Designing a Minibinder Against a Thioredoxin Domain-Containing Protein, One Swap at a Time

The most distinctive feature of this site is a tryptophan just ahead of the target's Cys-Pro-Pro-Cys motif, the sequence typical of thioredoxin active sites. It offers a binder a broad aromatic surface, with prolines and positive charges close by. The target is a thioredoxin domain-containing protein from Pseudomonadota, and the binder is a small helical protein. Structures and binding effects alike are computed by a structure prediction model scoring the interface; nothing here is measured.

Target sequence: MLKHIILMLVLLSPLTEAAETSTTSAPLYTATFPGLDGQPVSLSQLRGKVAVVNFWATWCPPCRKEMPDLVAAYAKYHDRGVAFVGIAVEDDAERVQEFARAYKVEYPLATGKAEGIALLQALGNSVAGLPYTLVLDTQGNIVDRKRGPISPDRLEGALQEAMVAPAADSK

Starting binder sequence: MIRLEDFTRERLEERLRLVREGDEGVIAIVLALRGAEKILMNDPIYENPENRRRMREAAIRIVKEVLAAQ

Predicted starting complex, target first:
């Protein structure tokens, strides 16, 4: 998919990294979205936890292709204290719920088209491309952020890094 | 309601580059903001490579039209 002048696009990665390093997780922890049952999903509940935050949509084909991998990661890590949340960038909660049942998504899902796009852009995804996945450690540091599908190996590596404990410089 | 016209010129130019490269997630958001969610949700339609090519071409045209209107 990358052009092979694509080395030049890889060399543009510093721009992406610079945007990533200039972006804080603060907007994430103050956000609240409607849940699928109408009850609010407050992302402040992720504070203090290793967390996976996934921005997606039912109409997003690469999002659907990666969803089984996210479901598998949740099954592997949720009993170890890792929180998952999916933010569907759409307002049709019934459609999202139907999709969640079909894909066996068991972690919290929320909806919000305008608010979801605004948040993912505030978190460093200026083009609002989906899917968009963040991995956070217990101190709220963004360990990884990925626009486009995240591979199981990359997600595993980011989770292992996040779980090692960030600022263990205690002495 | 969020529309493509609500994005800055710089963000639209980056989108144009990405849709030209075939970035599926950016193509999808461009088409969805123009009301094409149902087509994107239809797996038989989307999994046909010729339809994916046409969707990319449509996304390119859409972003170029929005840029030209600014």
């Amino acid at each position: 998919m990358l052009k092979h002048i694509i080395l030049m696009l890889v060399l543009l990665s510093p721009l992406t990294e610079a945007a990533e390093t200039s972006t804080t997780s603060a907007p994430l922890y103050t956000a609240t979205f409607p849940g699928l049952d109408g009850q609010p999903v407050s992302l402040s509940q992720l504070r203090g936890k290793v967390a996976v935050v996934n921005f997606w949509a039912t109409w997003c084909p690469p999002c659907r292709k990666e969803m089984p991998d996210l479901v598998a990661a949740y099954a592997k890590y949720h009993d170890r204290g890792v929180a998952f949340v999916g933010i569907a960038v759409e307002d049709d909660a019934e459609r999202v719920q139907e999709f969640a049942r079909a894909y066996k998504v068991e972690y919290p899902l929320a909806t919000g088209k305008a608010e979801g796009i605004a948040l993912l852009q505030a978190l460093g995804n200026s083009v609002a491309g989906l899917p968009y996945t963040l991995v956070l450690d217990t101190q709220g540091n963004i360990v990884d952020r990925k626009r486009g599908p995240i591979s199981p190996d990359r997600l595993e590596g980011a989770l292992q890094e996040a779980m090692v404990a960030p600022a263990a410089d205690s002495k | 309601m969020i529309r493509l016209e609500d994005f800055t010129r710089e963000r639209l130019e980056e989108r144009l580059r990405l849709v030209r490269e075939g970035d599926e997630g950016v193509i999808a958001i461009v088409l969805a903001l123009r009301g094409a969610e149902k087509i994107l949700m239809n797996d038989p339609i989307y999994e046909n490579p010729e339809n994916r090519r046409r969707m990319r071409e449509a996304a390119i045209r859409i972003v170029k039209e929005v840029l030209a209107a600014q």

The tryptophan is Trp59 of the target. In the starting model, the binder's Ala28, Ile29, Ala32, Glu37, Leu40 and Met41 gather on it. Binder acids pair with basic target residues around it, and the binder's first helix runs along the target loop containing Ser126 and Val127. Each trial makes one swap in the incumbent, the best design so far, and is compared with it.

Trial 1 is Glu21Trp. Glu21 sits near the end of the binder's first helix and has no steady contact with the target. The swap is expected to weaken the complex greatly, so the starting design stays the incumbent. The model no longer settles on a reliable placement for the binder. The old contacts don't explain so large an effect, since Glu21 was touching nothing.

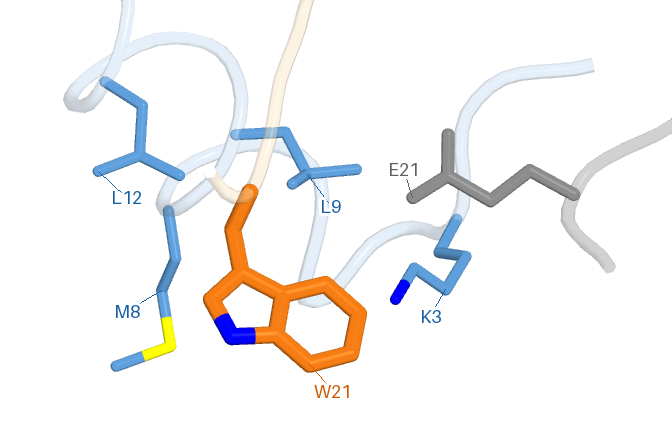
Glu21Trp laid onto the earlier design's pose, with the old side chain in gray, the new one in orange, and the target's Lys3, Met8, Leu9 and Leu12 in blue. Dashes in these pictures mark polar contacts in a single prediction; the discussion ignores those that don't recur across predictions.

Trial 2 is Ala28Glu, on the binder's second helix, where Ala28 rests against the target's Trp59. The swap makes predicted binding much weaker, and the incumbent stands. Again the model gives no dependable pose. A likely reason is that glutamate puts a larger, charged group where a small nonpolar one met an aromatic ring.

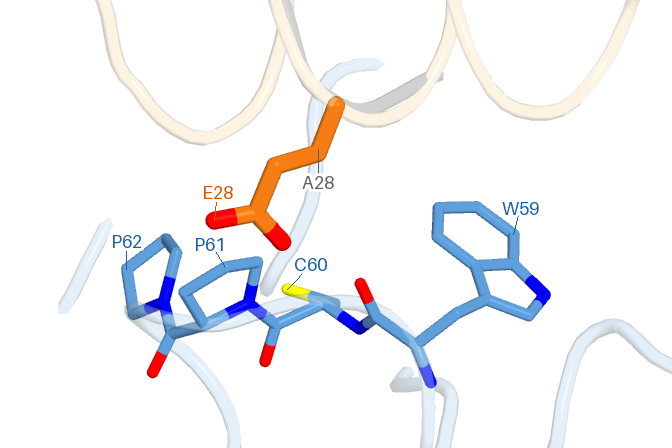
Ala28Glu laid onto the earlier design's pose, near the target's Trp59, Cys60, Pro61 and Pro62.

Trial 3 is Met41Val, on the binder's third helix. Met41 reaches the target's Thr58, Trp59 and Arg95. Due to the swap, the predicted interaction is essentially undisturbed, and the incumbent is kept. Val41 still touches Trp59 but not Thr58 or Arg95, and the neighboring Leu40 loses its contact with the target's Pro61. Valine is shorter, which probably accounts for the lost reach; the contact with Trp59 may be the part that matters most here.

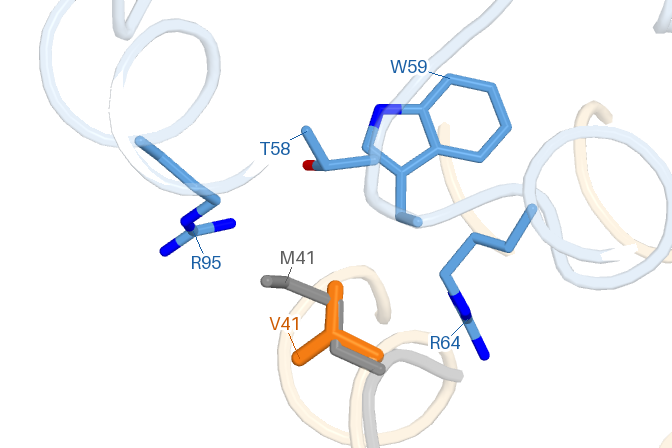
Met41Val beside the target's Thr58, Trp59, Arg64 and Arg95.

Trial 4 is Asp43Glu, on the binder's fourth helix, where Asp43 forms a salt bridge with the target's Arg64. For this target, the swap is predicted to be favorable: the design is better than the incumbent and replaces it. Glu43 keeps the same salt bridge, so the contacts alone don't show where the gain comes from. Glutamate's longer side chain may simply suit the distance to Arg64 better.

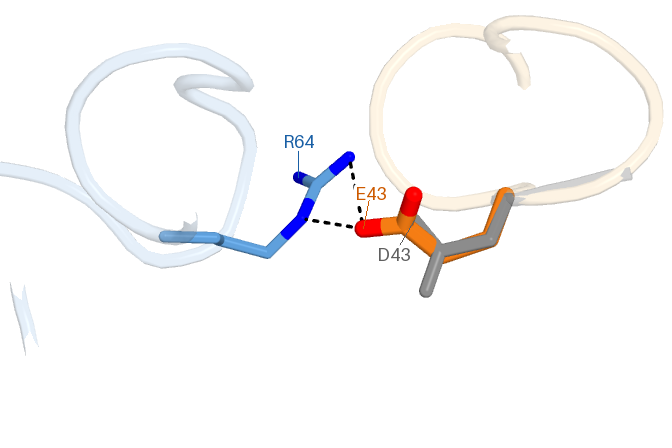
Asp43Glu facing the target's Arg64.

Trial 5 is Ala32Leu, on the binder's second helix, where Ala32 lies against the target's Trp59. In the model, this variant behaves as a badly compromised binder, and the design with Glu43 remains the incumbent. Leu32 still touches Trp59, but the binder's Phe7 loses the target's Gln121, and Glu37 trades its salt bridge with the target's Lys113 for one with Arg95. The bulk of leucine probably crowds this spot and shifts its surroundings.

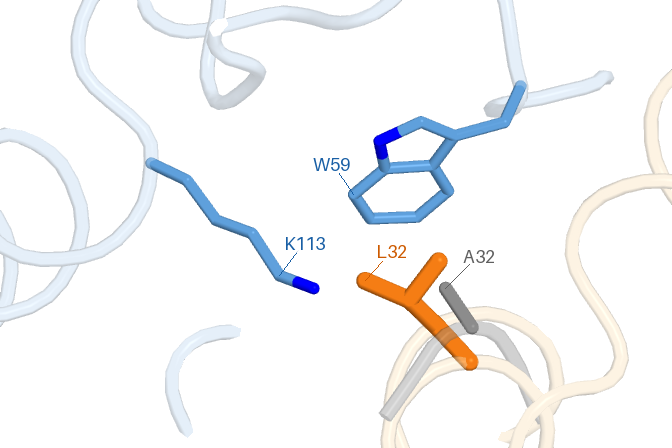
Ala32Leu beside the target's Trp59 and Lys113.

Trial 6 is Leu40His, on the binder's third helix. Leu40 covers the target's Trp59 and Pro61 with its side chain, while its backbone hydrogen-bonds to the target's Arg64. The swap is expected to weaken the complex severely, and the incumbent stays. His40 loses all of these contacts and is left with only a marginal touch on Arg95; the binder's Met41 also lets go of Thr58. Histidine is more polar than leucine, which likely makes it a poor replacement on this greasy surface.

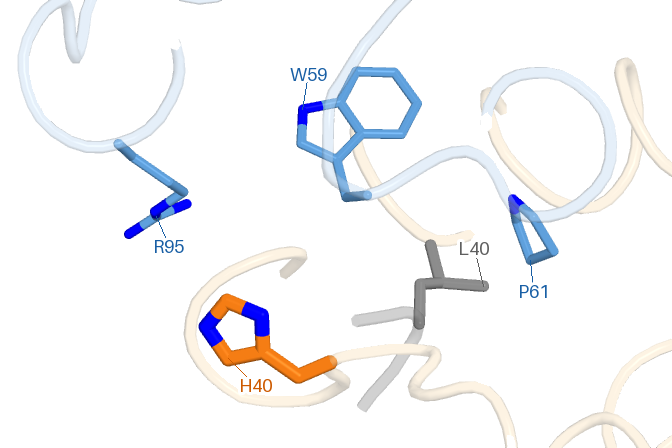
Leu40His near the target's Trp59, Pro61 and Arg95.

Trial 7 is Phe7Gln, in the loop before the binder's first helix, where Phe7 touches the target's Gln121. The swap makes predicted binding far weaker, so the incumbent is unchanged. The model finds no trustworthy pose for the variant. Exchanging a large aromatic ring for a smaller polar side chain probably removes nonpolar burial that this end of the binder needs.

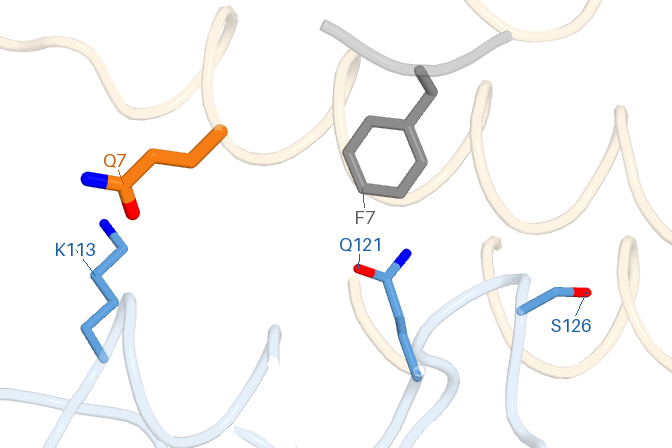
Phe7Gln laid onto the earlier design's pose, near the target's Lys113, Gln121 and Ser126.

Trial 8 returns to the third helix with Leu40Gly, at the leucine that covers the target's Trp59 and Pro61 and bonds to Arg64 through its backbone. Due to this swap, the predicted interaction is heavily undermined, and the incumbent holds. Gly40 has no steady contact with the target. Elsewhere the binder's Arg11 loses Ser126, Met41 loses Thr58, and Glu43 loses its salt bridge with Arg64. Glycine has no side chain to cover the nonpolar surface, which fits the histidine result at the same position.

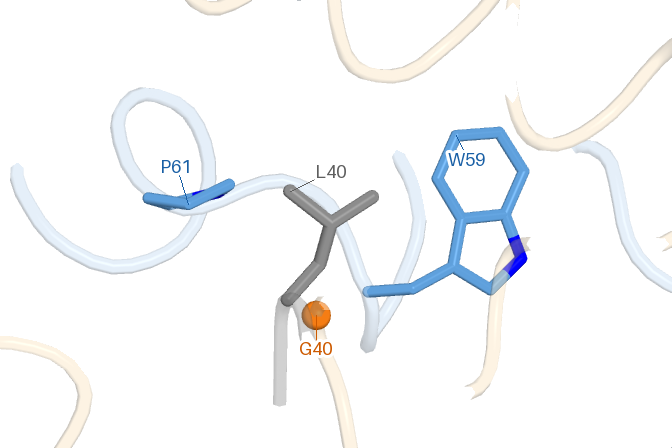
Leu40Gly beside the target's Trp59 and Pro61.

Trial 9 is Arg11Gln, on the binder's first helix, where Arg11 lies against the target's Ser126. With respect to this target, the swap is predicted to be favorable, and the variant becomes the new incumbent. The Gln11 side chain keeps that contact and adds a hydrogen bond to the backbone of Ser126, while the binder's Ile29 gains the target's Ile117. A neutral polar side chain seems to suit this loop better than a charged one.

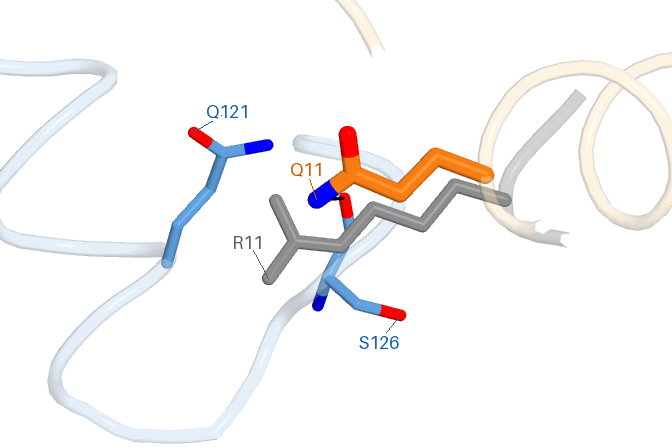
Arg11Gln near the target's Gln121 and Ser126.

Trial 10 is Lys64Arg, on the binder's last helix, at a position with no steady target contact. The model treats this variant as roughly equivalent to the incumbent, which is retained. Arg64 of the binder also makes no steady contact. The swap preserves the positive charge and lies away from the interface, so little change is unsurprising.

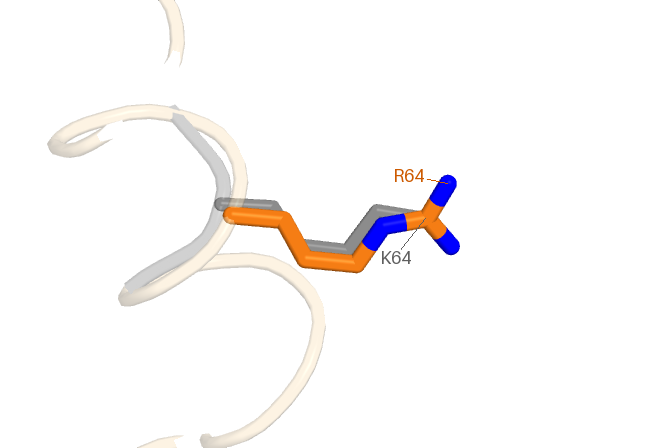
Lys64Arg on the binder, with no target residue close enough to be drawn.

Trial 11 is Arg15Met, on the binder's first helix. Arg15 lies against the target's Val127, and its side chain hydrogen-bonds to that residue's backbone. The swap is expected to strengthen the complex, and it is carried forward as the new incumbent. Met15 gives up the hydrogen bond but keeps its contact with Val127. The binder's Phe7 now reaches Val127 and Ala128, though Ile29 loses Ile117. A nonpolar side chain probably matches Val127 better than a charged one, enough to outweigh the lost bond.

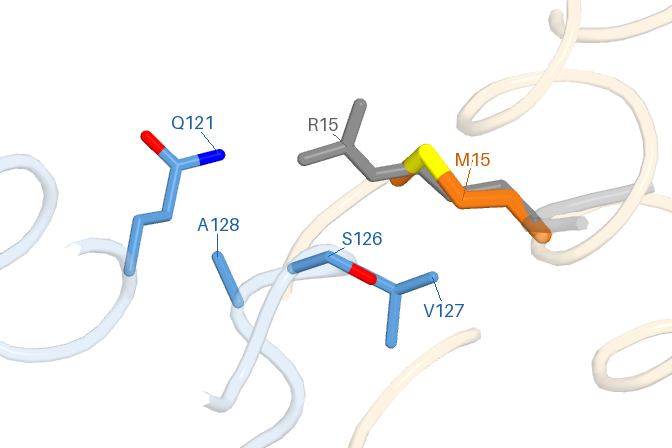
Arg15Met near the target's Gln121, Ser126, Val127 and Ala128.

Trial 12 is Met15Leu, testing the same position, where Met15 rests on the target's Val127. The swap makes predicted binding neither clearly stronger nor clearly weaker, so Met15 stays. Leu15 keeps the contact with Val127, although Phe7 loses Ala128. Both side chains are nonpolar and similar in size, which likely explains the near tie.

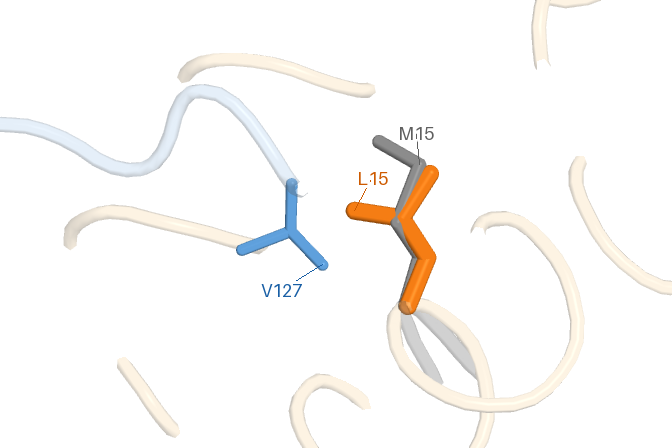
Met15Leu against the target's Val127.

Trial 13 is Leu18Tyr, one turn further along the first helix, where Leu18 touches the target's Val127 and Arg147. Due to the swap, the predicted interaction is largely undisturbed, and the incumbent remains. Tyr18 keeps both contacts and adds a hydrogen bond to Arg147, while the binder's Glu14 gains one to Ser126. These extra bonds bring no clear predicted benefit, perhaps because polar groups must give up water to form them.

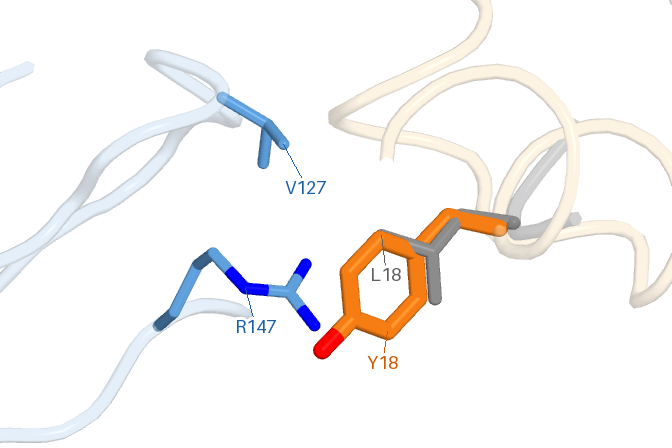
Leu18Tyr beside the target's Val127 and Arg147.

Trial 14 is Ile2Val, near the start of the binder, where Ile2 sits against the target's Ala114 and Ile117. For this target, the swap is predicted to have almost no effect, and Ile2 is kept. Val2 makes the same contacts. It is only slightly smaller and equally nonpolar, a plausible reason for the tie.

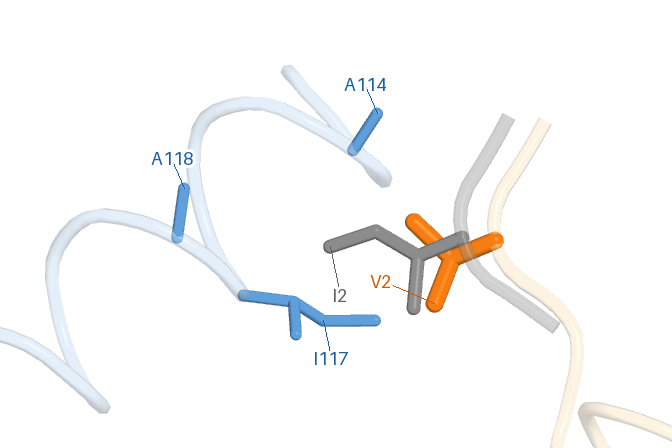
Ile2Val near the target's Ala114, Ile117 and Ala118.

Trial 15 is Glu37Asp, on the third helix, where Glu37 touches the target's Trp59 and forms a salt bridge with Lys113. In the model, the variant behaves as a near equal of the incumbent, which stays in place. Asp37 still touches Trp59 but pairs with Arg95 instead of Lys113. With two basic partners nearby, the negative charge probably matters more than the exact length of the side chain.

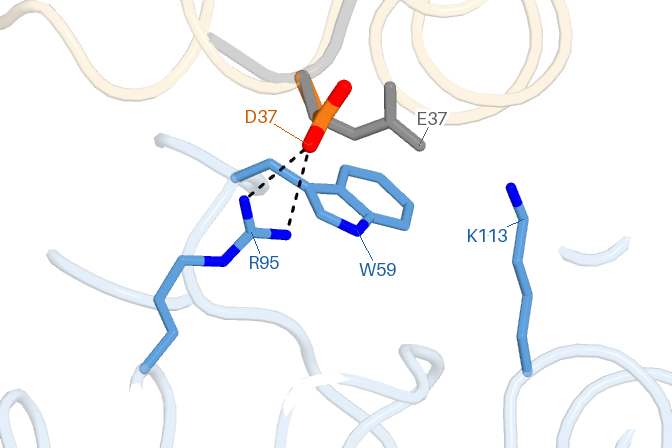
Glu37Asp among the target's Trp59, Arg95 and Lys113.

Trial 16 is Met15Ile, again at the residue facing the target's Val127. The swap is expected to leave the complex about as strong as before, and Met15 is retained. Ile15 keeps the contact with Val127, while Phe7 loses its own contact there. As with leucine, a nonpolar side chain appears to be enough.

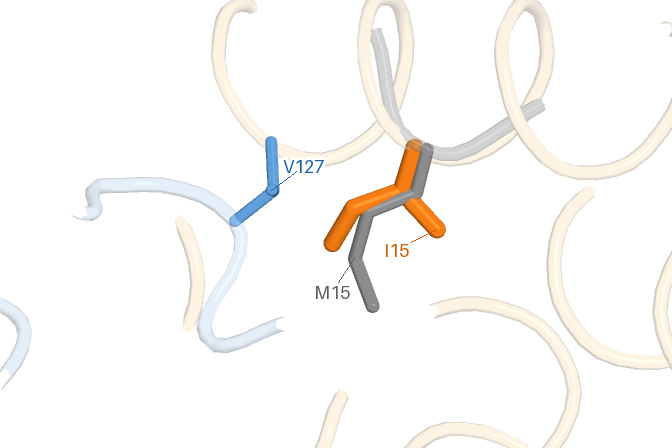
Met15Ile against the target's Val127.

Trial 17 is Leu18Glu, at the leucine touching the target's Val127 and Arg147. The swap makes predicted binding no different to any clear degree, and Leu18 stays. Glu18 forms a salt bridge with Arg147 but loses Val127, as does Phe7, while Glu14 gains a hydrogen bond to Ser126. The new charge pairing probably offsets the lost nonpolar contact.

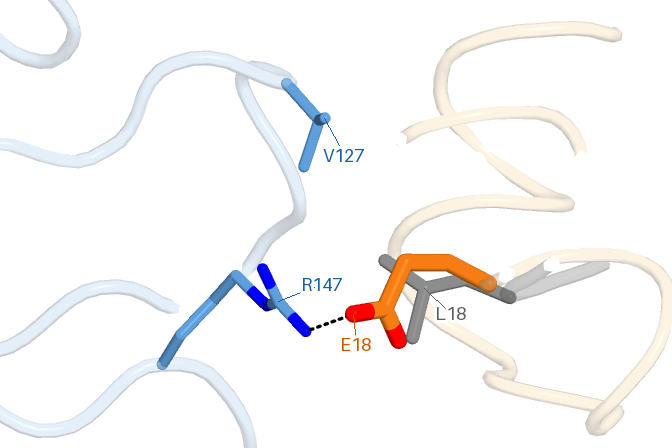
Leu18Glu beside the target's Val127 and Arg147.

The best design overall is therefore the one from trial 11, which carries Asp43Glu, Arg11Gln and Arg15Met. It is predicted to bind far better than the starting design, and its modelled interface is confident.

Final binder sequence: MIRLEDFTREQLEEMLRLVREGDEGVIAIVLALRGAEKILMNEPIYENPENRRRMREAAIRIVKEVLAAQ

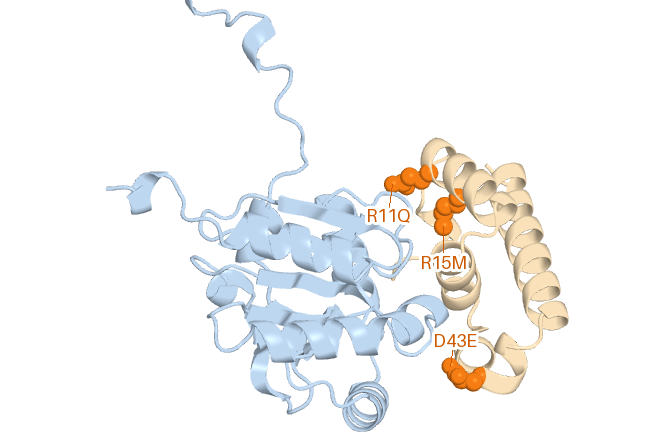
The whole final complex, with the target in pale blue, the binder in pale orange, and the side chains that differ from the start as orange spheres.

What does this target want from a binder? The predictions favor treating Trp59 as the center. Small alanines at binder positions 28 and 32 suit it, and the larger replacements tried there, glutamate and leucine respectively, are strongly disfavored. Position 40 wants a nonpolar side chain such as leucine; histidine and glycine both fail badly in the model. Position 41 is more forgiving, since valine does about as well as methionine.

Around that center, acids suit the target's basic residues. Glutamate is favored over aspartate opposite Arg64, at position 43, while either acid serves at position 37, near Lys113 and Arg95.

Along the Ser126 and Val127 loop, the predictions favor glutamine over arginine at position 11 and a nonpolar side chain over arginine at position 15, where methionine, leucine and isoleucine are nearly interchangeable. Position 18 accepts leucine, tyrosine or glutamate, so an added polar contact there is no guarantee of a gain. At position 2, isoleucine and valine are equally acceptable.

Phe7 is best left alone, at least in preference to glutamine. Tryptophan at position 21 is best avoided, even though the contacts don't say why. The salt bridge between the binder's Asp23 and the target's Arg147 persists from start to finish, but no swap tests it, so its importance remains open.